Biochemist: The target is archaeal prefoldin subunit beta: MVEDKEIELQSLQQQLQLLSLQKQQLKIQSEEIDHSLNEIEKAKGEMYRLVGPILIKSTKEEIVKDLNDRKSTIDARLQILEKQEDRIKKQITELRSKK

The starting nanobody, numbered sequentially, is: EVQLVESGGGLVQPGGSLRLSCAASGVTFDDYASGWFRQAPGKGREFVATHLWIDGRGRTNYADSVKGRFTISRDNAGNSVYLQMNSLRAEDTAVYYCLFLGPGPNPARGVVDYWGQGTQVTVSS

The two are predicted to dock like this:
């Protein structure tokens, strides 16, 4: 009983740590997209986007579309992941409060 | 065990309408996103629309190429997602894939992508 609670608590803490790492990776990607969108507003001259290992000449409009599409999916993943983190945190709190 | 089955594709004339359905099974999530992507012959998969459902509230996002013509929705139970496609054009011809983003059976894996098999939409005179 007590040993089972300790094992479960350790598992939940491990899960939370892994989700936190995934969240940070998505936040970095989202911030990089925001930065790129701000920089494209100021950009002059020829523009390119990366498709795999290849740079392809692109218009500002094409680049903005690609970045906005990517951001939409990343933001959705972040929100779902944050809810999953909240559920695990609640489970940890409930486990710790049982005496 | 999450399975997605698309339906509603077919052949339609330009200016016509179609309604795609995505039926989900094995889904028990309270908070999730669903959406549609499409792939034309010889092209990569393109974002079409998403519907994010968090805390009982929905938020939609659309690709610019379909705004005002396509509408994403879901039923109240959240088991089905729909894409209403109006004012169809030849460039909308593609295989349309349903996407579902949600927690997997292993919570440590975070958000898992579930894809349907695709349904063909052909817009031709």
């Amino acid at each position: 009983m007590v040993e089972d609670k300790e094992i479960e608590l350790q598992s939940l803490q491990q899960q939370l740590q892994l989700l936190s790492l995934q969240k940070q990776q998505l936040k970095i990607q989202s911030e990089e997209i925001d930065h790129s969108l701000n920089e494209i507003e100021k950009a002059k001259g020829e523009m390119y986007r990366l498709v795999g290992p290849i740079l392809i000449k692109s218009t500002k409009e094409e680049i903005v579309k690609d970045l906005n599409d990517r951001k939409s999916t990343i933001d959705a993943r972040l929100q779902i992941l944050e809810k999953q983190e909240d559920r695990i945190k609640k489970q940890i709190t409930e486990l710790r409060s049982k005496k | 065990e999450v399975q997605l089955v698309e339906s509603g594709g077919g052949l339609v004339q330009p200016g016509g309408s179609l309604r795609l359905s995505c039926a989900a099974s094995g889904v028990t999530f309270d908070d999730y996103a669903s959406g549609w992507f499409r792939q034309a012959p010889g092209k990569g998969r393109e974002f079409v629309a998403t519907h994010l459902w968090i805390d009982g509230r929905g938020r939609t996002n659309y690709a610019d190429s379909v705004k005002g013509r396509f509408t994403i929705s879901r039923d109240n139970a959240g088991n089905s997602v729909y894409l209403q496609m109006n004012s169809l054009r030849a460039e909308d011809t593609a295989v349309y894939y349903c996407l579902f983003l949600g927690p997997g059976p292993n919570p440590a894996r975070g958000v898992v992508d579930y894809w349907g098999q695709g349904t063909q939409v052909t817009v031709s005179s």

Structural biologist: All structures and binding effects here are predictions from scoring modelled interfaces, not measurements.

Biochemist: The first candidate is P103Y/D113Q, in the nanobody's CDR3. P103 packs against target Q84, and D113 forms a salt bridge with target R77.

Structural biologist: It is far inferior by the score, with no reliable pose. Glutamine removes the charge pairing and tyrosine adds bulk; either could be responsible.

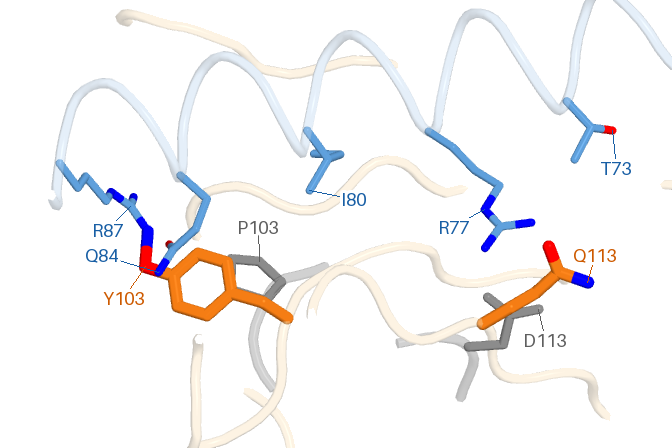
P103Y/D113Q near R77 and Q84, with old side chains gray, new ones orange and target residues blue. The close-ups each come from a single predicted structure, whose polar contacts are dashed; only those that persist from model to model count as bonds in the text.

Biochemist: What about V111I? This CDR3 valine rests on target I80 and L81.

Structural biologist: It ties with the parent, our best design so far, which stays. Isoleucine also reaches target L19 and Q84, with a backbone hydrogen bond to Q22, and binder R59 hydrogen-bonds to target Q79. Extra contacts need not bring a gain.

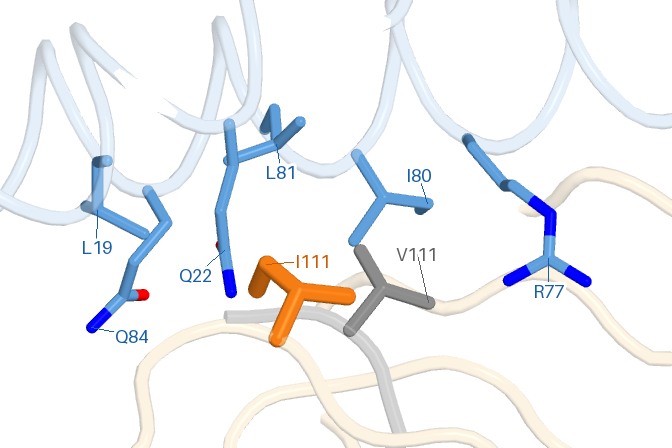
V111I beside target L19, I80 and L81.

Biochemist: And G110N, where the glycine grazes target L19, Q22 and Q84?

Structural biologist: By the score it is inferior, and its placement is uncertain. CDR3 may need glycine's flexibility or small size here.

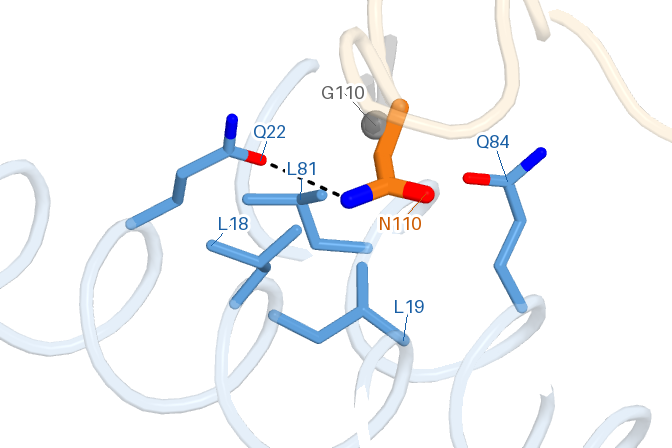
G110N near target L19, Q22 and Q84.

Biochemist: Y32L changes a CDR1 tyrosine that only brushes target I80.

Structural biologist: That candidate is inferior and lacks a dependable pose. So light a contact hardly explains it; perhaps tyrosine supports the loops.

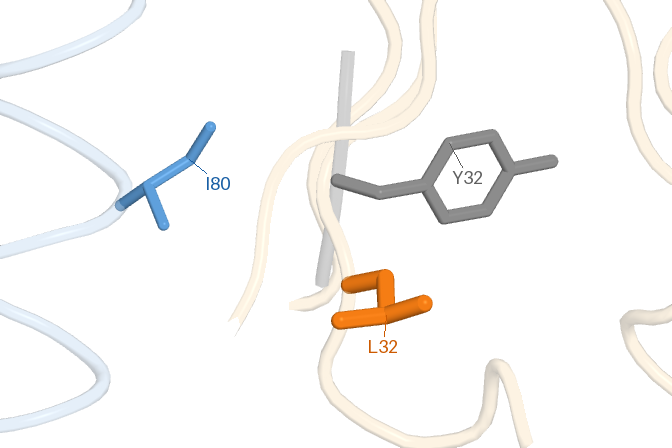
Y32L beside target I80.

Biochemist: In R59K/D113Y, CDR2's R59 grazes target Q79, while D113 pairs with R77.

Structural biologist: The score rates it inferior, and no clear pose emerges. Lysine preserves a charge but tyrosine does not, so I suspect the missing salt bridge.

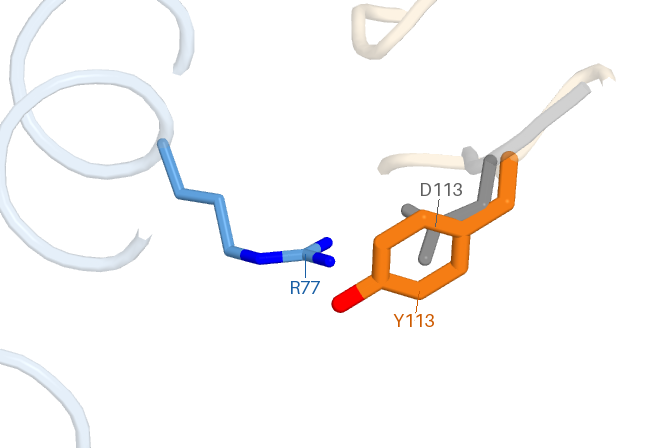
D113Y near target R77, overlaid on the parent's pose.

Biochemist: How does G110M/D113S fare? It replaces the glycine skimming target L19, Q22 and Q84, and R77's partner.

Structural biologist: Far inferior, with no trustworthy placement. Methionine may crowd the loop, and serine cannot supply a negative charge.

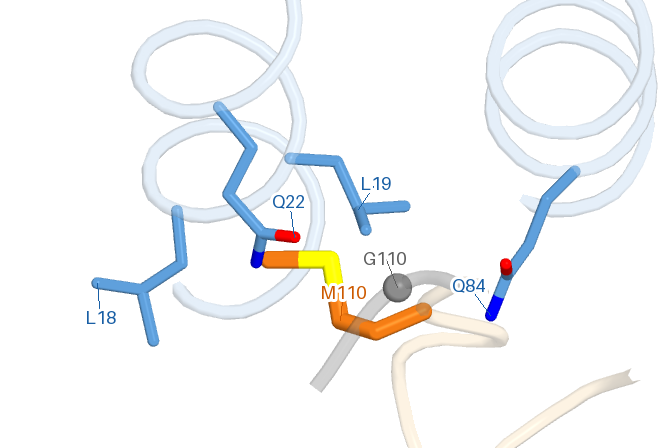
G110M near target L19, Q22 and Q84, overlaid on the parent's pose.

Biochemist: Next is L52G/R109K. CDR2's L52 sits against target A76, Q79 and I80; CDR3's R109 just reaches Q22.

Structural biologist: Inferior by the score, and the pose is unresolved. Removing leucine probably uncovers a hydrophobic patch, though the lysine could contribute.

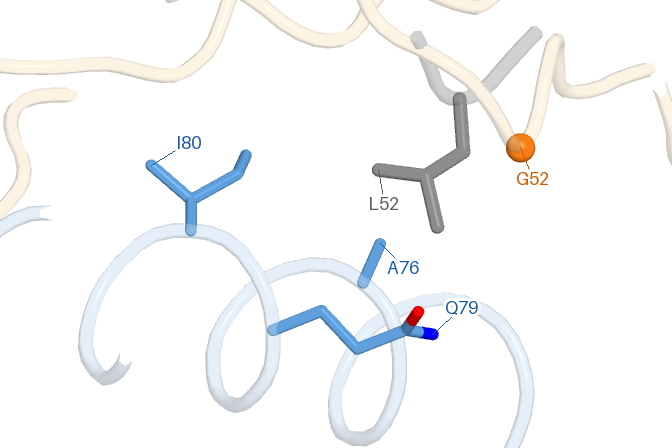
L52G near target A76, Q79 and I80, overlaid on the parent's pose.

Biochemist: Y32W/I54H? Y32 brushes target I80, and CDR2's I54 packs against I80 and K83.

Structural biologist: The pair comes out inferior, without a convincing pose. Polar histidine may suit I80 poorly, or tryptophan may disturb CDR1.

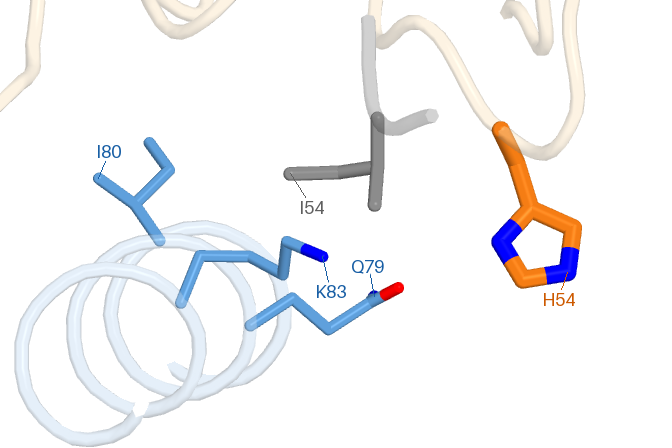
I54H near target I80 and K83, overlaid on the parent's pose.

Biochemist: P103A/P107V replaces CDR3 prolines that lie against target Q84 and Q15, respectively.

Structural biologist: It is superior by the score and becomes the parent. A103 only skims target I80 and Q84, but V107 packs against Q15, L18 and L19, and its backbone hydrogen-bonds to Q22. Binder R59 also bonds to target Q79, and V111 meets R77. Valine plausibly suits the leucines, and losing prolines may let the loop settle, but neither swap is isolated.

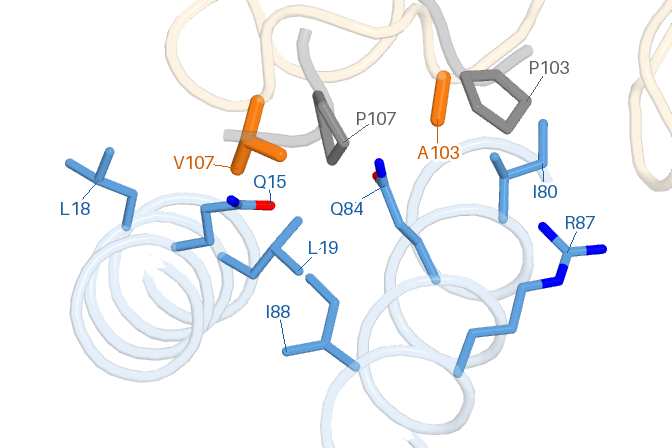
P103A/P107V beside target Q15, L18, L19 and Q84.

Biochemist: Now D31H/V111Q. CDR1's D31 lies against target K83 and pairs with R87; V111 covers R77, I80 and L81.

Structural biologist: This one is far inferior, with no credible pose. It removes an acid beside basic residues and puts an amide on a greasy patch, both plausible costs.

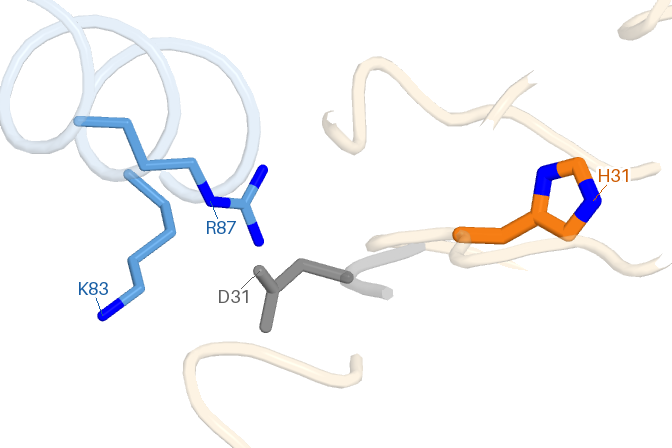
D31H near target K83 and R87, overlaid on the parent's pose.

Biochemist: G104A alters a CDR3 glycine with no consistent target contact.

Structural biologist: The score is essentially unchanged, so the parent stays. Alanine grazes target Q84, and its methyl seems merely tolerated.

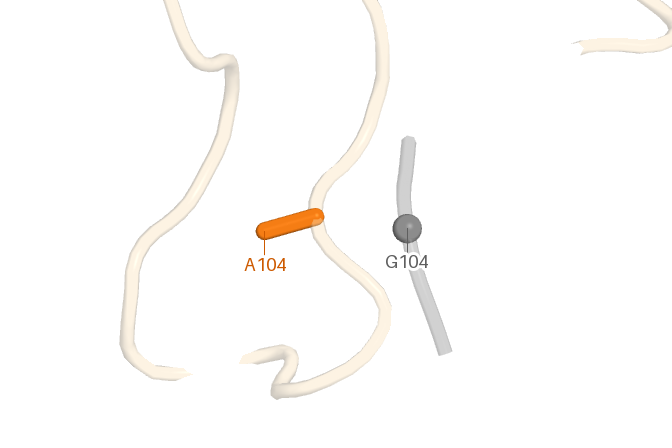
G104A, with no target residue close enough to draw.

Biochemist: And Y32E/A108T? Y32 brushes target I80, while CDR3's A108 lightly touches L18 and Q22.

Structural biologist: It scores as inferior. E32 makes no lasting contact, and T108 just reaches target Q15. Binder I54, D55 and R59 lose contacts with target I80, K83 and Q79, respectively, while binder E46 nears the like-charged target D69. The whole nanobody seems to shift.

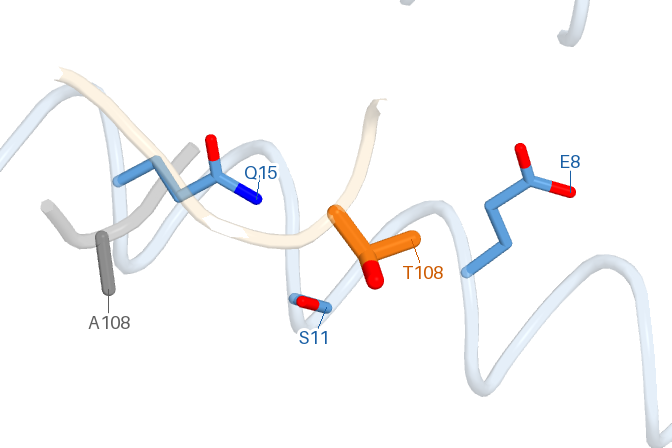
A108T near target S11 and Q15, with the parent overlaid on the new pose.

Biochemist: In L101G/R109K, CDR3's L101 packs against target T73 and R77, and R109 now has no regular partner.

Structural biologist: Far inferior by the score, and not placed reliably. Glycine probably leaves a gap and loosens the loop, though R109K is again untested alone.

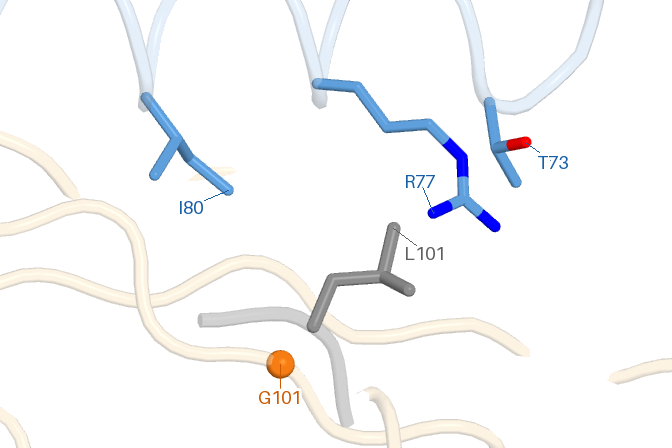
L101G near target T73 and R77, overlaid on the parent's pose.

Biochemist: Y32K/D113K puts lysines in place of the tyrosine skimming target I80 and the aspartate paired with R77.

Structural biologist: The result is far inferior, with an uncertain pose. K113 would likely repel R77, and losing the tyrosine may add to the cost.

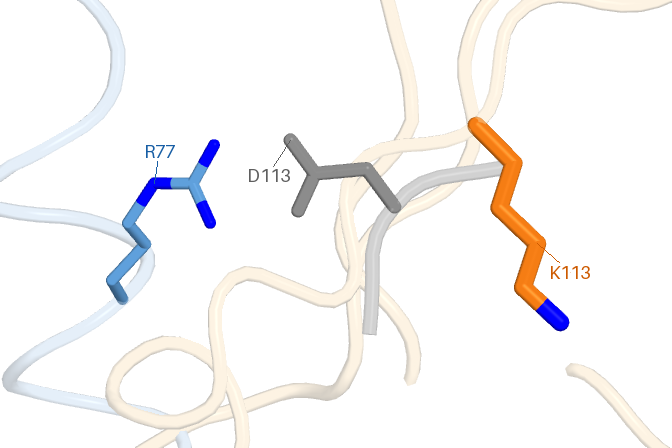
D113K near target R77, overlaid on the parent's pose.

Biochemist: What of A33M/I54F? CDR1's A33 grazes target A76 and I80; I54 rests on I80 and K83.

Structural biologist: By the score, far inferior, and no pose is convincing. Both swaps add bulk around I80, so crowding is plausible.

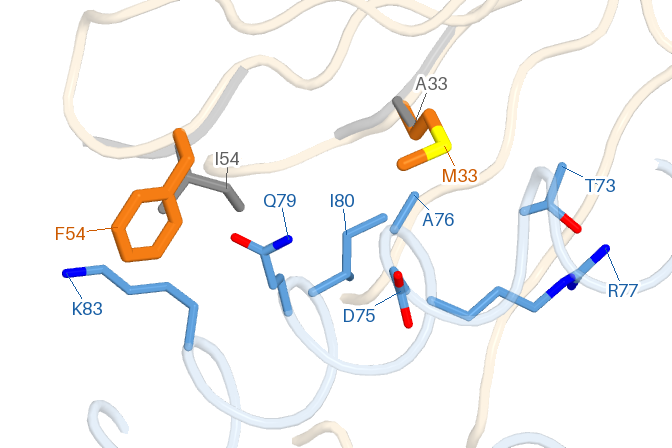
A33M/I54F near target A76, I80 and K83, overlaid on the parent's pose.

Biochemist: F29S changes a CDR1 phenylalanine that has no steady contact with the target.

Structural biologist: It is superior and is carried forward. Serine has no regular partner either, so contacts don't explain the gain; CDR1's shape may change.

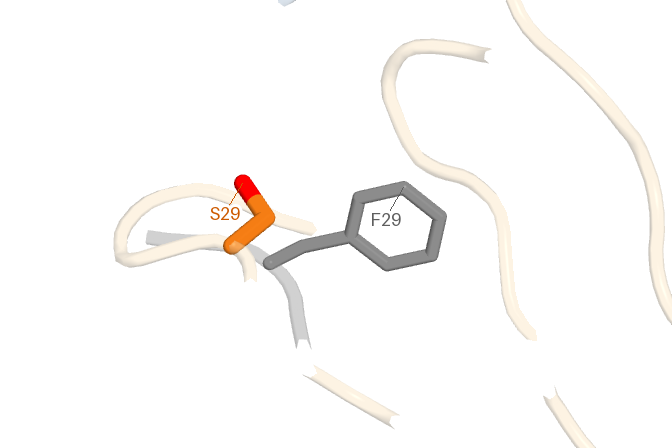
F29S, with no target residue within drawing range.

Biochemist: Then D31I/G110E, with D31 against target K83 and G110 just touching Q22?

Structural biologist: That is far inferior, lacking a reliable pose. Isoleucine removes an acid near the lysine, while glutamate may crowd or strain CDR3.

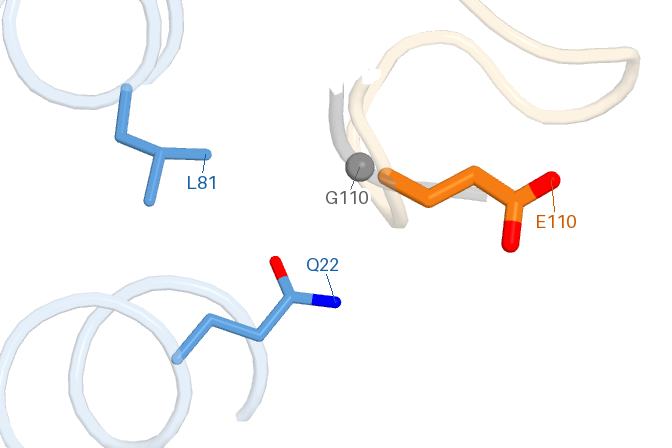
G110E near target Q22 and L81.

Biochemist: S34M/W53N swaps residues in CDR1 and CDR2, neither consistently touching the target.

Structural biologist: Superior by the score, it becomes the parent. Neither new residue makes steady contact, but binder E46 packs against target K65, F47 gains a backbone hydrogen bond to D69, and L52 packs against I80. The effect is probably indirect, and could come from either swap.

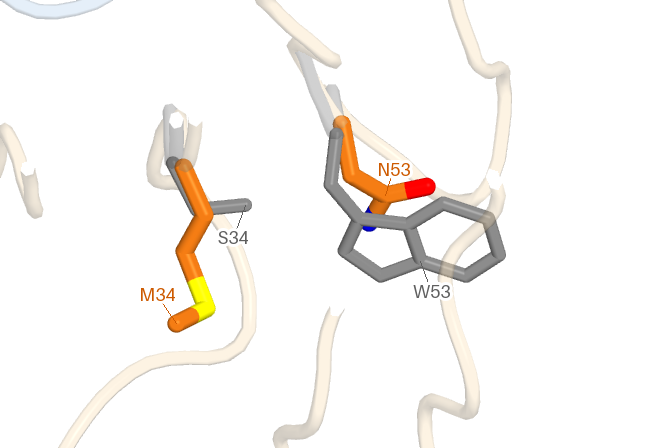
S34M/W53N, with no target residue near enough to show.

Biochemist: D31V/D113N replaces the aspartates that meet target K83 and R77.

Structural biologist: The candidate is far inferior, with no dependable placement. Asparagine keeps aspartate's shape, which hints that charge matters, but D31V confounds the comparison.

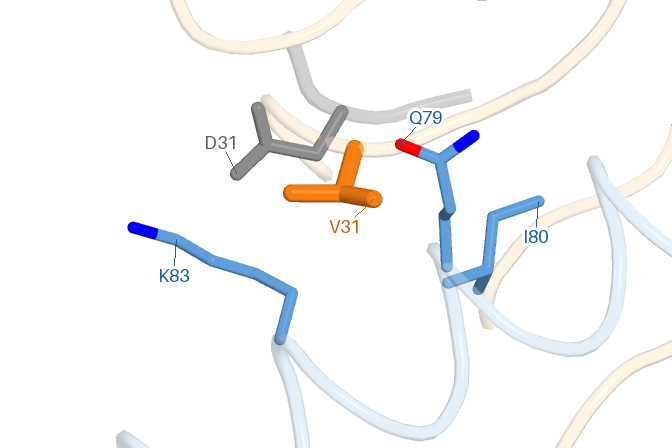
D31V near target K83, overlaid on the parent's pose.

Biochemist: Which design is best overall?

Structural biologist: The one carrying F29S/S34M/W53N/P103A/P107V. It is far superior to the start by the score, though its predicted interface is only moderately confident: EVQLVESGGGLVQPGGSLRLSCAASGVTSDDYAMGWFRQAPGKGREFVATHLNIDGRGRTNYADSVKGRFTISRDNAGNSVYLQMNSLRAEDTAVYYCLFLGAGPNVARGVVDYWGQGTQVTVSS

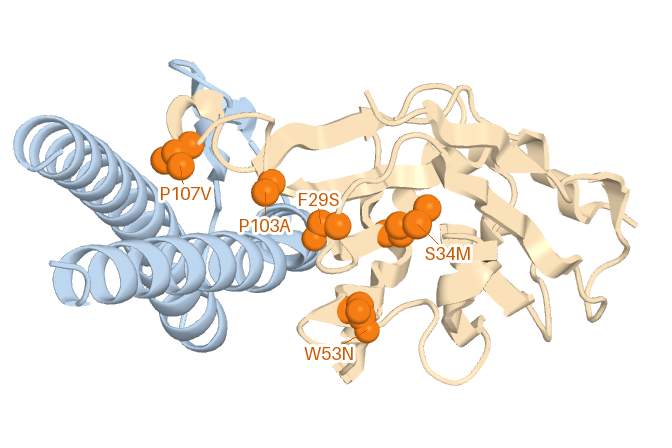
The final complex, target pale blue and binder pale orange, with changed side chains as orange spheres.

Biochemist: So what does this target want from a binder?

Structural biologist: The predictions favor moderately sized hydrophobic side chains against its helices. Binder L52, I54 and V111 surround target I80, L101 covers T73 and R77, and V107 meets Q15, L18 and L19. Framework F37 and F47 extend the packing to target T73, D69 and S72.

They also favor complementary charges: binder D113 with target R77, D55 and D31 near K83, E46 with K65, and R59 with D75. Every candidate lacking D113 or D31 is inferior, although each carries another swap too.

Keep binder G110 and Y32, since even single swaps there lower the score. The predictions argue against stripping the leucines to glycine, crowding target I80 or facing it with polar groups, with the caution that this evidence comes from paired swaps. Positions without direct contact, such as binder 29, can also improve predicted binding.